Student: The target is a methyltransferase, or possibly one domain of it: MSGQETAREFTSQMAVRRGRWRLYVALLGTTERWPEHSFNRALPVPTFTERADALSALGFELLPGAEWTWTEDSETHGDPSSAVLLIAETRVRSRAGVGA

The starting binder is a nanobody: EVQLVESGGGVVQPGGSLRLSCAASGFDFGRYAMYWYRQAAGIERELIASILGPSSTLYADSVKGRFTISRDNSENTMYLQMNSLRAEDTGLYYCVKNKGDSLPPSSDDEYLHWGQGTLVTVSS

The two are predicted to dock like this:
Amino acid sequence: MSGQETAREFTSQMAVRRGRWRLYVALLGTTERWPEHSFNRALPVPTFTERADALSALGFELLPGAEWTWTEDSETHGDPSSAVLLIAETRVRSRAGVGA
Amino acid sequence: EVQLVESGGGVVQPGGSLRLSCAASGFDFGRYAMYWYRQAAGIERELIASILGPSSTLYADSVKGRFTISRDNSENTMYLQMNSLRAEDTGLYYCVKNKGDSLPPSSDDEYLHWGQGTLVTVSS
Repeated sequence: MSGQETAREFTSQMAVRRGRWRLYVALLGTTERWPEHSFNRALPVPTFTERADALSALGFELLPGAEWTWTEDSETHGDPSSAVLLIAETRVRSRAGVGA
Repeated sequence: EVQLVESGGGVVQPGGSLRLSCAASGFDFGRYAMYWYRQAAGIERELIASILGPSSTLYADSVKGRFTISRDNSENTMYLQMNSLRAEDTGLYYCVKNKGDSLPPSSDDEYLHWGQGTLVTVSS
């Protein structure tokens, strides 16, 4: 039914740590594992197609019109000579649970 | 040696506010994402908030709009401002960090550093 499950949205983030980009969907409020995919590389940054394919394999899709938004900070806060911390973020919805 | 020490818990009326603190030591605090988990009696622990940097915060739906996670890296301290408290917010609140520098919290508890917890009781 159109009203009850149509607004179930999640945040997906993608970040690099220890040379590997990882994409995941945040499942807050539970102890469940966050669905995640590792690209096993630092470069190049995963393409839009690779991110979409990873999300689809995890059971999710971007909301219509959603874009990836980047946040940056110094890896060591207050030290501008430290490495840059980069996180990409978008809004997604469940593919399998929506009843297409 | 990583140490995470929570404080600020207590007894509060429904609708009240508390501010929890987590004093951190033994690691480069600003480099790591930090998390708040809570555990009510008879219920599994749940991740309620995460913070990476000032503009990268996530909240469970049950606390969104009522709780605010923040950090002061110059004081090596993370905070949880808890407003509009409800009886269901009662529980132990834990300051948590990944053992590695991964952004998502580990699904394996052995890869997390946990504080001792601070008790929040919301009762009339």

Where is the site?

Tutor: It spans target strands carrying R17, Y24, T71, D73 and I87, and loops carrying R18, L28, W34, E75 and H77. Numbering is sequential along each chain, with no antibody scheme. Every structure here, and every gain, loss or tie, is computed rather than measured.

Student: The first trial is S to V at position 56, in the binder's CDR2. What happens?

Tutor: It ranks about the same as the start, which remains the running best. Neither design can be placed reliably on the target, so there are no contacts to compare.

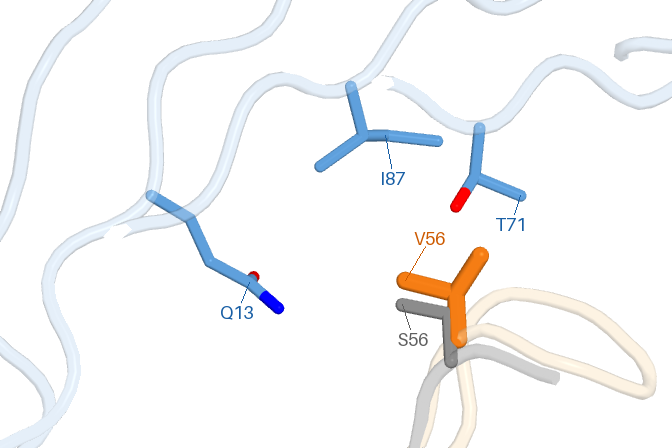
S to V at position 56, with the old side chain gray, the new one orange, and target residues Q13, T71 and I87 blue. Dashes in these pictures mark polar contacts in a single prediction; the text follows the consensus of the predictions, so the two can differ.

Student: And its neighbor, S to Q at position 55?

Tutor: Predicted affinity is essentially unchanged. The longer glutamine only grazes the target's T71, E72 and D73, perhaps too lightly to matter, and is not kept.

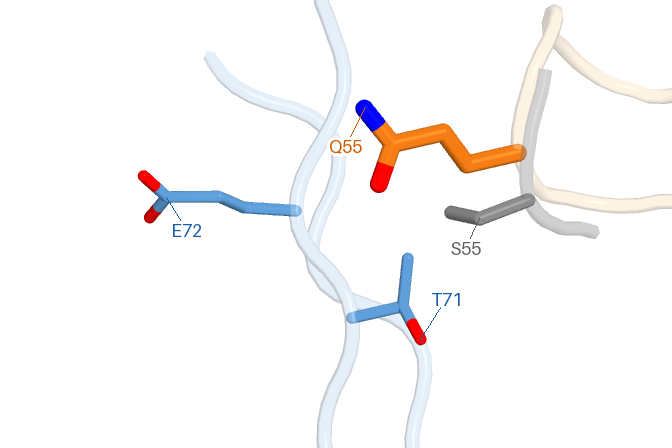
S to Q at position 55, with target T71 and E72.

Student: What about L to S at position 58, also in CDR2?

Tutor: That ranks worse, so leucine stays. Serine offers much less nonpolar surface, which may be the cost, but neither design has a dependable pose to show it.

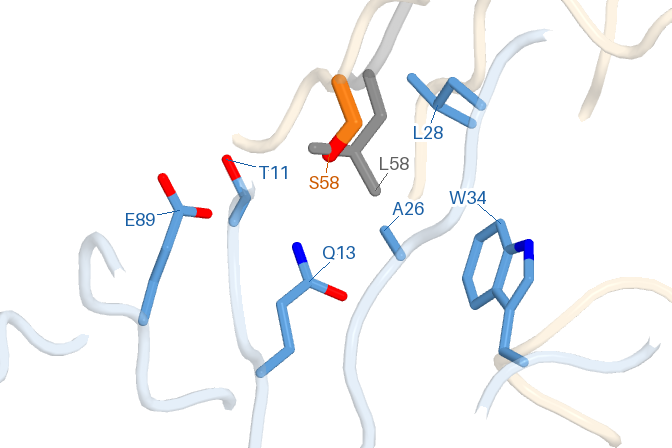
L to S at position 58, with target T11, L28 and W34.

Student: In CDR3, how does S to Q at position 107 fare?

Tutor: The calculation has no real preference, and serine stays. One polar side chain replaces another, and the binder's placement remains uncertain.

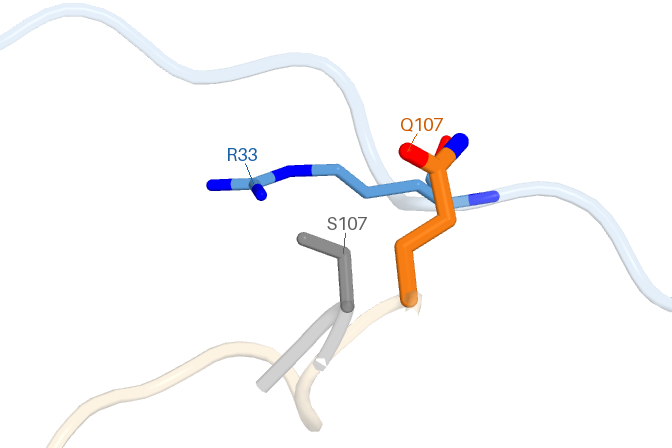
S to Q at position 107, with target R33.

Student: What does L to H at position 58 do?

Tutor: Predicted binding is weaker, again without trustworthy contacts. Histidine retains bulk yet loses, as serine does, which suggests that leucine's hydrophobic character or shape matters here.

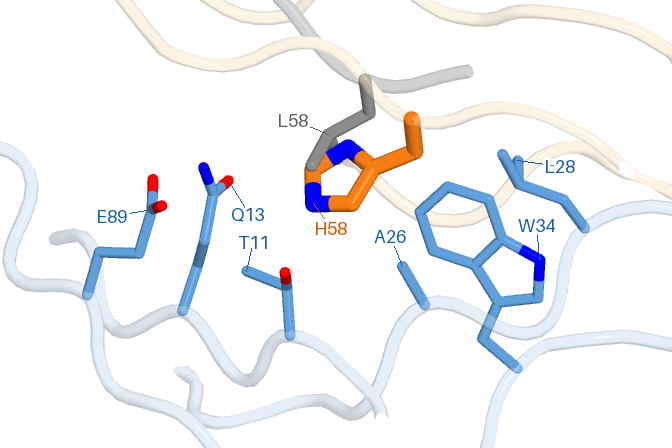
L to H at position 58, with target T11, L28 and W34.

Student: Suppose L to H at position 58 comes with S to W at position 107.

Tutor: The pair is disfavored, and no reliable pose emerges. The histidine also loses on its own, and adding a large aromatic group in CDR3 does not rescue it.

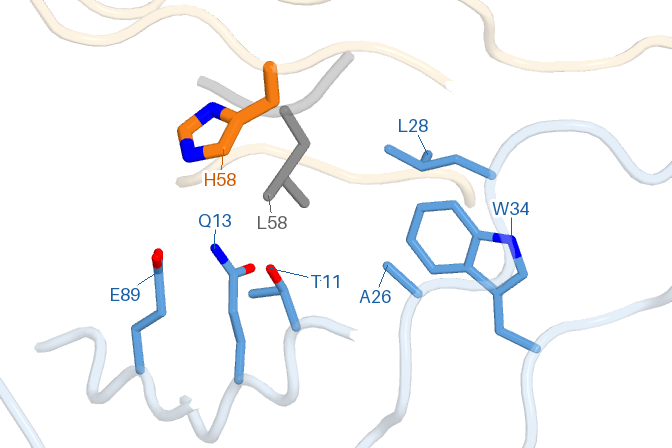
L to H at position 58 in the paired mutation, with target T11, L28 and W34.

Student: What about G to K at position 30, in CDR1?

Tutor: It roughly ties with the start and is not kept. A long, positive side chain appears where there was none, but with the pose unresolved, its surroundings are unknown.

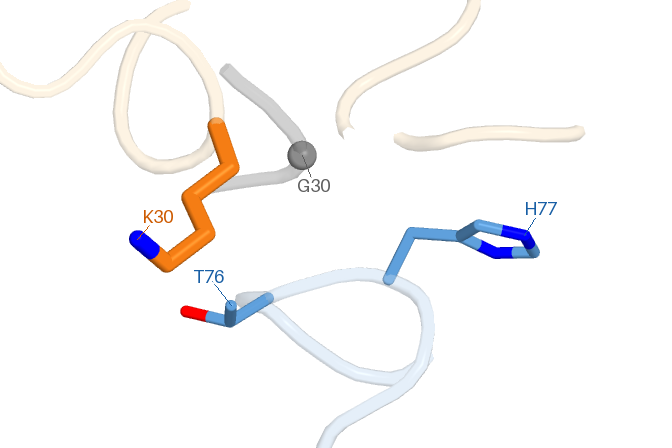
G to K at position 30, with target T76 and H77.

Student: And R to N at position 31 together with S to H at position 56?

Tutor: The ranking hardly moves. The backbone of the binder's N31 hydrogen-bonds to target R17, while its H56 hydrogen-bonds to target T71 and rests against T71, E72, D73 and I87. Plausible contacts alone do not guarantee a gain, and neither mutation carries forward.

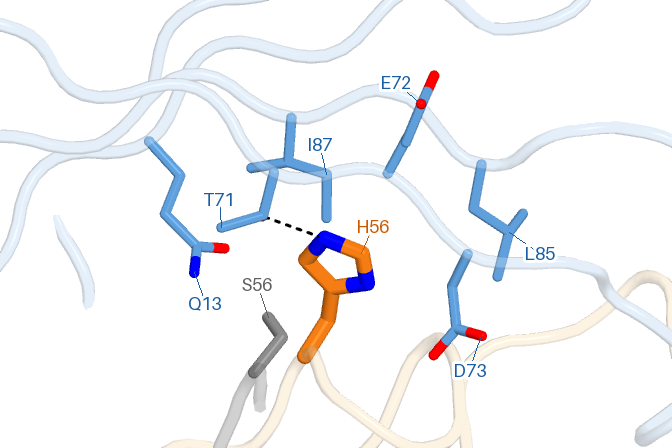
S to H at position 56, with target T71, E72, D73 and I87.

Student: How about S to E at position 102 with S to L at position 107?

Tutor: Predicted affinity stays about level. CDR3 gains a negative charge and a hydrophobic group without settling the pose, and the start is still the running best.

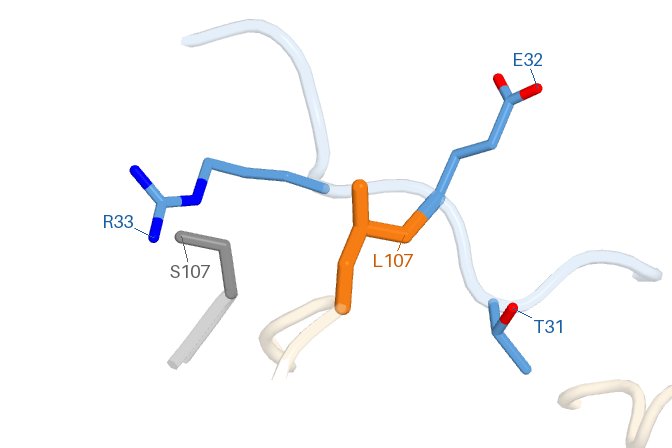
S to L at position 107, with target T31, E32 and R33.

Student: What comes of P to S at position 54, in CDR2?

Tutor: Predicted affinity increases greatly, making this the running best. The binder now has a defined pose, in which S54 hydrogen-bonds to target D73 through both backbone and side chain. Proline has no amide hydrogen and restricts the backbone, so removing it plausibly lets the loop meet the aspartate.

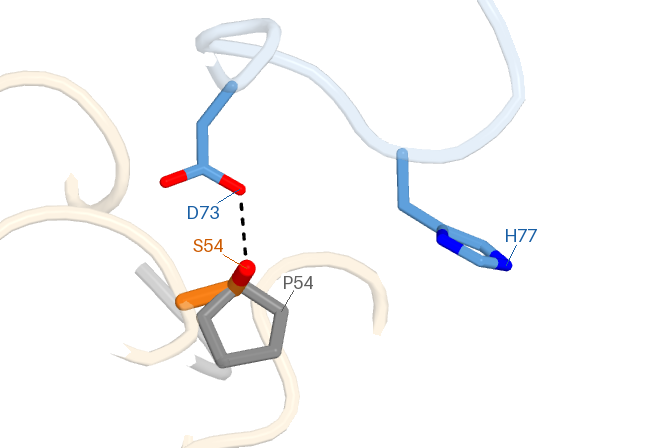
P to S at position 54, with target D73 and H77.

Student: With S54 in place, what does R to Y at position 31 do?

Tutor: It ranks far better and joins S54 in the running best. Both old and new residues make a backbone hydrogen bond to target R17 and touch E75, but tyrosine also lies against R17. An aromatic ring probably suits that arginine better than another positive charge does. Meanwhile, the binder's D101 loses a backbone hydrogen bond to target R17 and gains contact with R18.

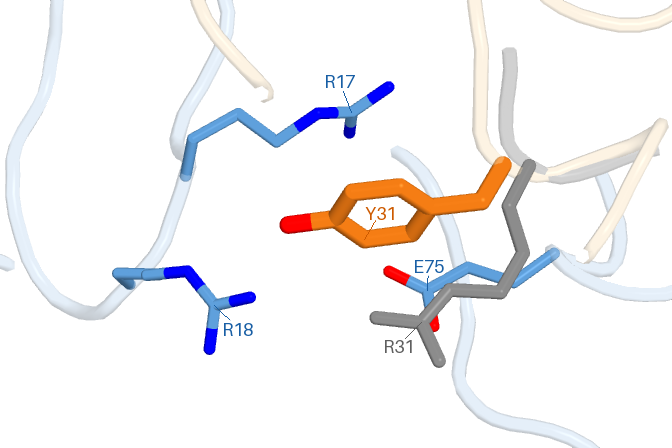
R to Y at position 31, with target R17, R18 and E75.

Student: How does G to K at position 30 fare in this background?

Tutor: Predicted binding is far weaker, so glycine stays. Glycine only skims target E75 and H77, whereas lysine presses against E75. Elsewhere, the binder's S55 and N73 gain hydrogen bonds and its S107 meets target E32, but its N73 loses contact with target H77 and its L103 with target A15. Lysine beside glutamate looks attractive, so the contacts do not readily explain the drop. Notice that a mutation neutral in one background can be costly in another.

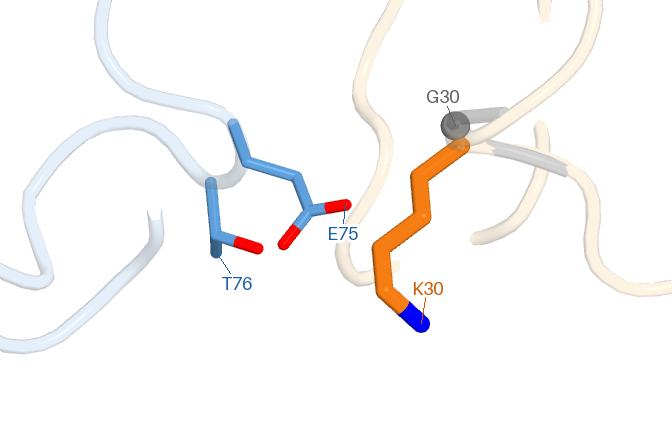
G to K at position 30, with target E75 and T76 and the old binder laid onto the new pose.

Student: What about G to R at position 30 plus P to F at position 105?

Tutor: The calculation strongly disfavors the pair, and the pose becomes unreliable. In the running best, the binder's P105 sits against target W34. Phenylalanine could disturb that fit, or a positive residue at position 30 could again be costly, but this trial cannot separate them.

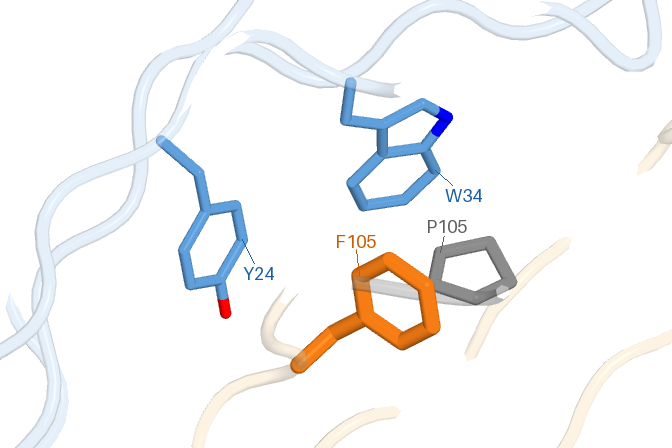
P to F at position 105, with target Y24 and W34 and the variant laid onto the earlier design's pose.

Student: And S to M at position 54?

Tutor: It ranks about the same, so serine stays. Methionine gives up serine's side-chain hydrogen bond to target D73 and its contact with H77, but leans on D73 and keeps the backbone bond. That suggests the earlier gain owes more to the backbone than to the hydroxyl.

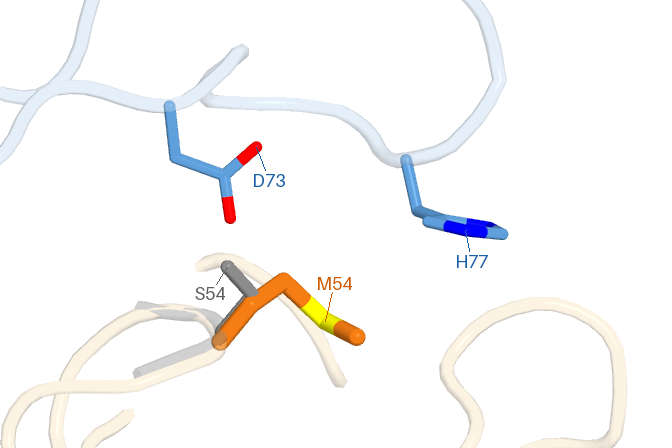
S to M at position 54, with target D73 and H77.

Student: In CDR3, what happens with P to A at position 104?

Tutor: Predicted affinity decreases, and proline is retained. Its ring nestles against target Y24, W34 and E36, while alanine reaches only W34. The loss probably reflects poorer coverage of this largely aromatic patch, and perhaps a looser loop.

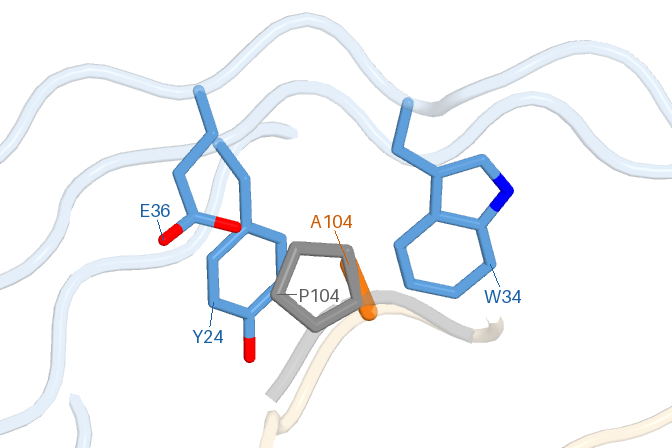
P to A at position 104, with target Y24, W34 and E36.

Student: What about S to T at position 54?

Tutor: There is no appreciable change in rank, and the running best stands. Threonine keeps the backbone and side-chain hydrogen bonds to target D73, and rests against D73 instead of H77. Serine, methionine and threonine all share the backbone bond, which may be why they rank alike.

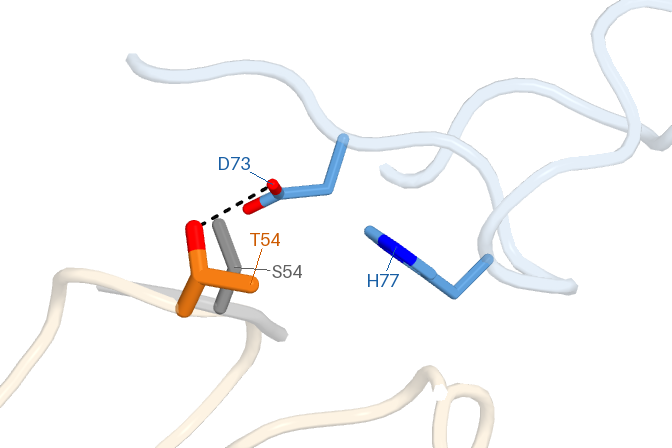
S to T at position 54, with target D73 and H77.

Student: How does Y to I at position 35, in CDR1, turn out?

Tutor: It ranks far worse, so tyrosine stays. Y35 only brushes target W34, and isoleucine makes no consistent contact, yet the pose shifts. The binder's Y37 loses target T31, and its D101 loses both packing and a salt bridge with target R18, although its S102 gains a hydrogen bond to target R17. Y35 may therefore act indirectly, supporting the shape of the binding surface.

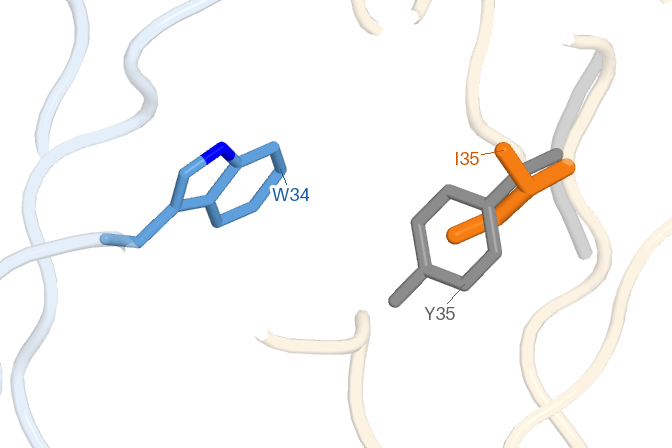
Y to I at position 35, with target W34.

Student: And G to L at position 30 with S to V at position 56?

Tutor: Predicted binding is stronger, and both mutations enter the running best. Where glycine skims target E75 and H77, leucine lies against D73. Valine keeps serine's contact with target I87 and adds T71, and the binder's Y31 now reaches target L85. Added nonpolar contact is a reasonable explanation, but neither mutation can take the credit: leucine is never tried alone, and valine alone is neutral in the poorly placed start.

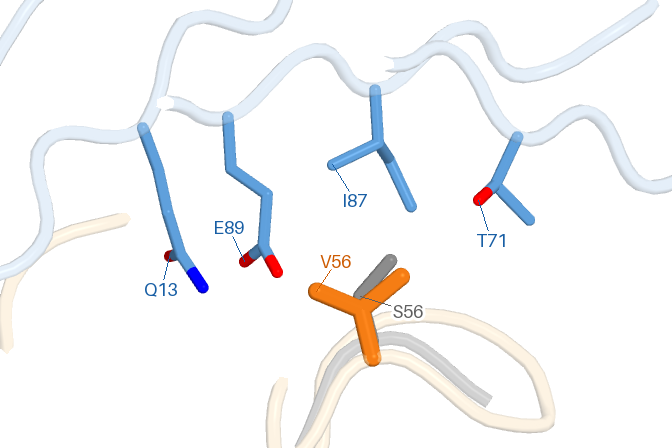
S to V at position 56, with target Q13, T71, I87 and E89.

Student: Which design is best overall?

Tutor: That one, which ranks far better than the start. It carries G to L at position 30, R to Y at position 31, P to S at position 54 and S to V at position 56: EVQLVESGGGVVQPGGSLRLSCAASGFDFLYYAMYWYRQAAGIERELIASILGSSVTLYADSVKGRFTISRDNSENTMYLQMNSLRAEDTGLYYCVKNKGDSLPPSSDDEYLHWGQGTLVTVSS

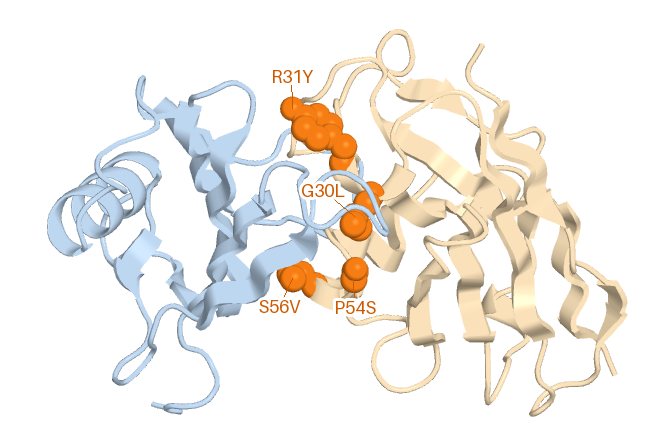
The whole final complex, with the target pale blue, the binder pale orange, and side chains that differ from the start as orange spheres.

Student: So what does this target want from a binder?

Tutor: In CDR2, the predictions favor a residue at position 54 whose backbone can hydrogen-bond to target D73, with serine, threonine and methionine about equal. Hydrophobic side chains surround it: the binder's L52 and V56 cover target I87, and its L58 meets target T11 and L28. In CDR1, they favor tyrosine at position 31 against target R17, and tyrosine at position 35, apparently as support. The binder's L30 and V56 are favored as a pair.

In CDR3, the modelled interface uses an acidic D101 for a salt bridge with target R18, and nonpolar L103, P104 and P105 over the patch around target Y24 and W34. The framework also takes part, with Y37 on target T31, L47 on target L28 and W34, and N73 and S74 on target H77, though no trial varies these.

The predictions argue against proline at position 54, serine or histidine at 58, alanine at 104 and isoleucine at 35. Once the pose is established, they also disfavor lysine at position 30, and arginine there combined with phenylalanine at 105.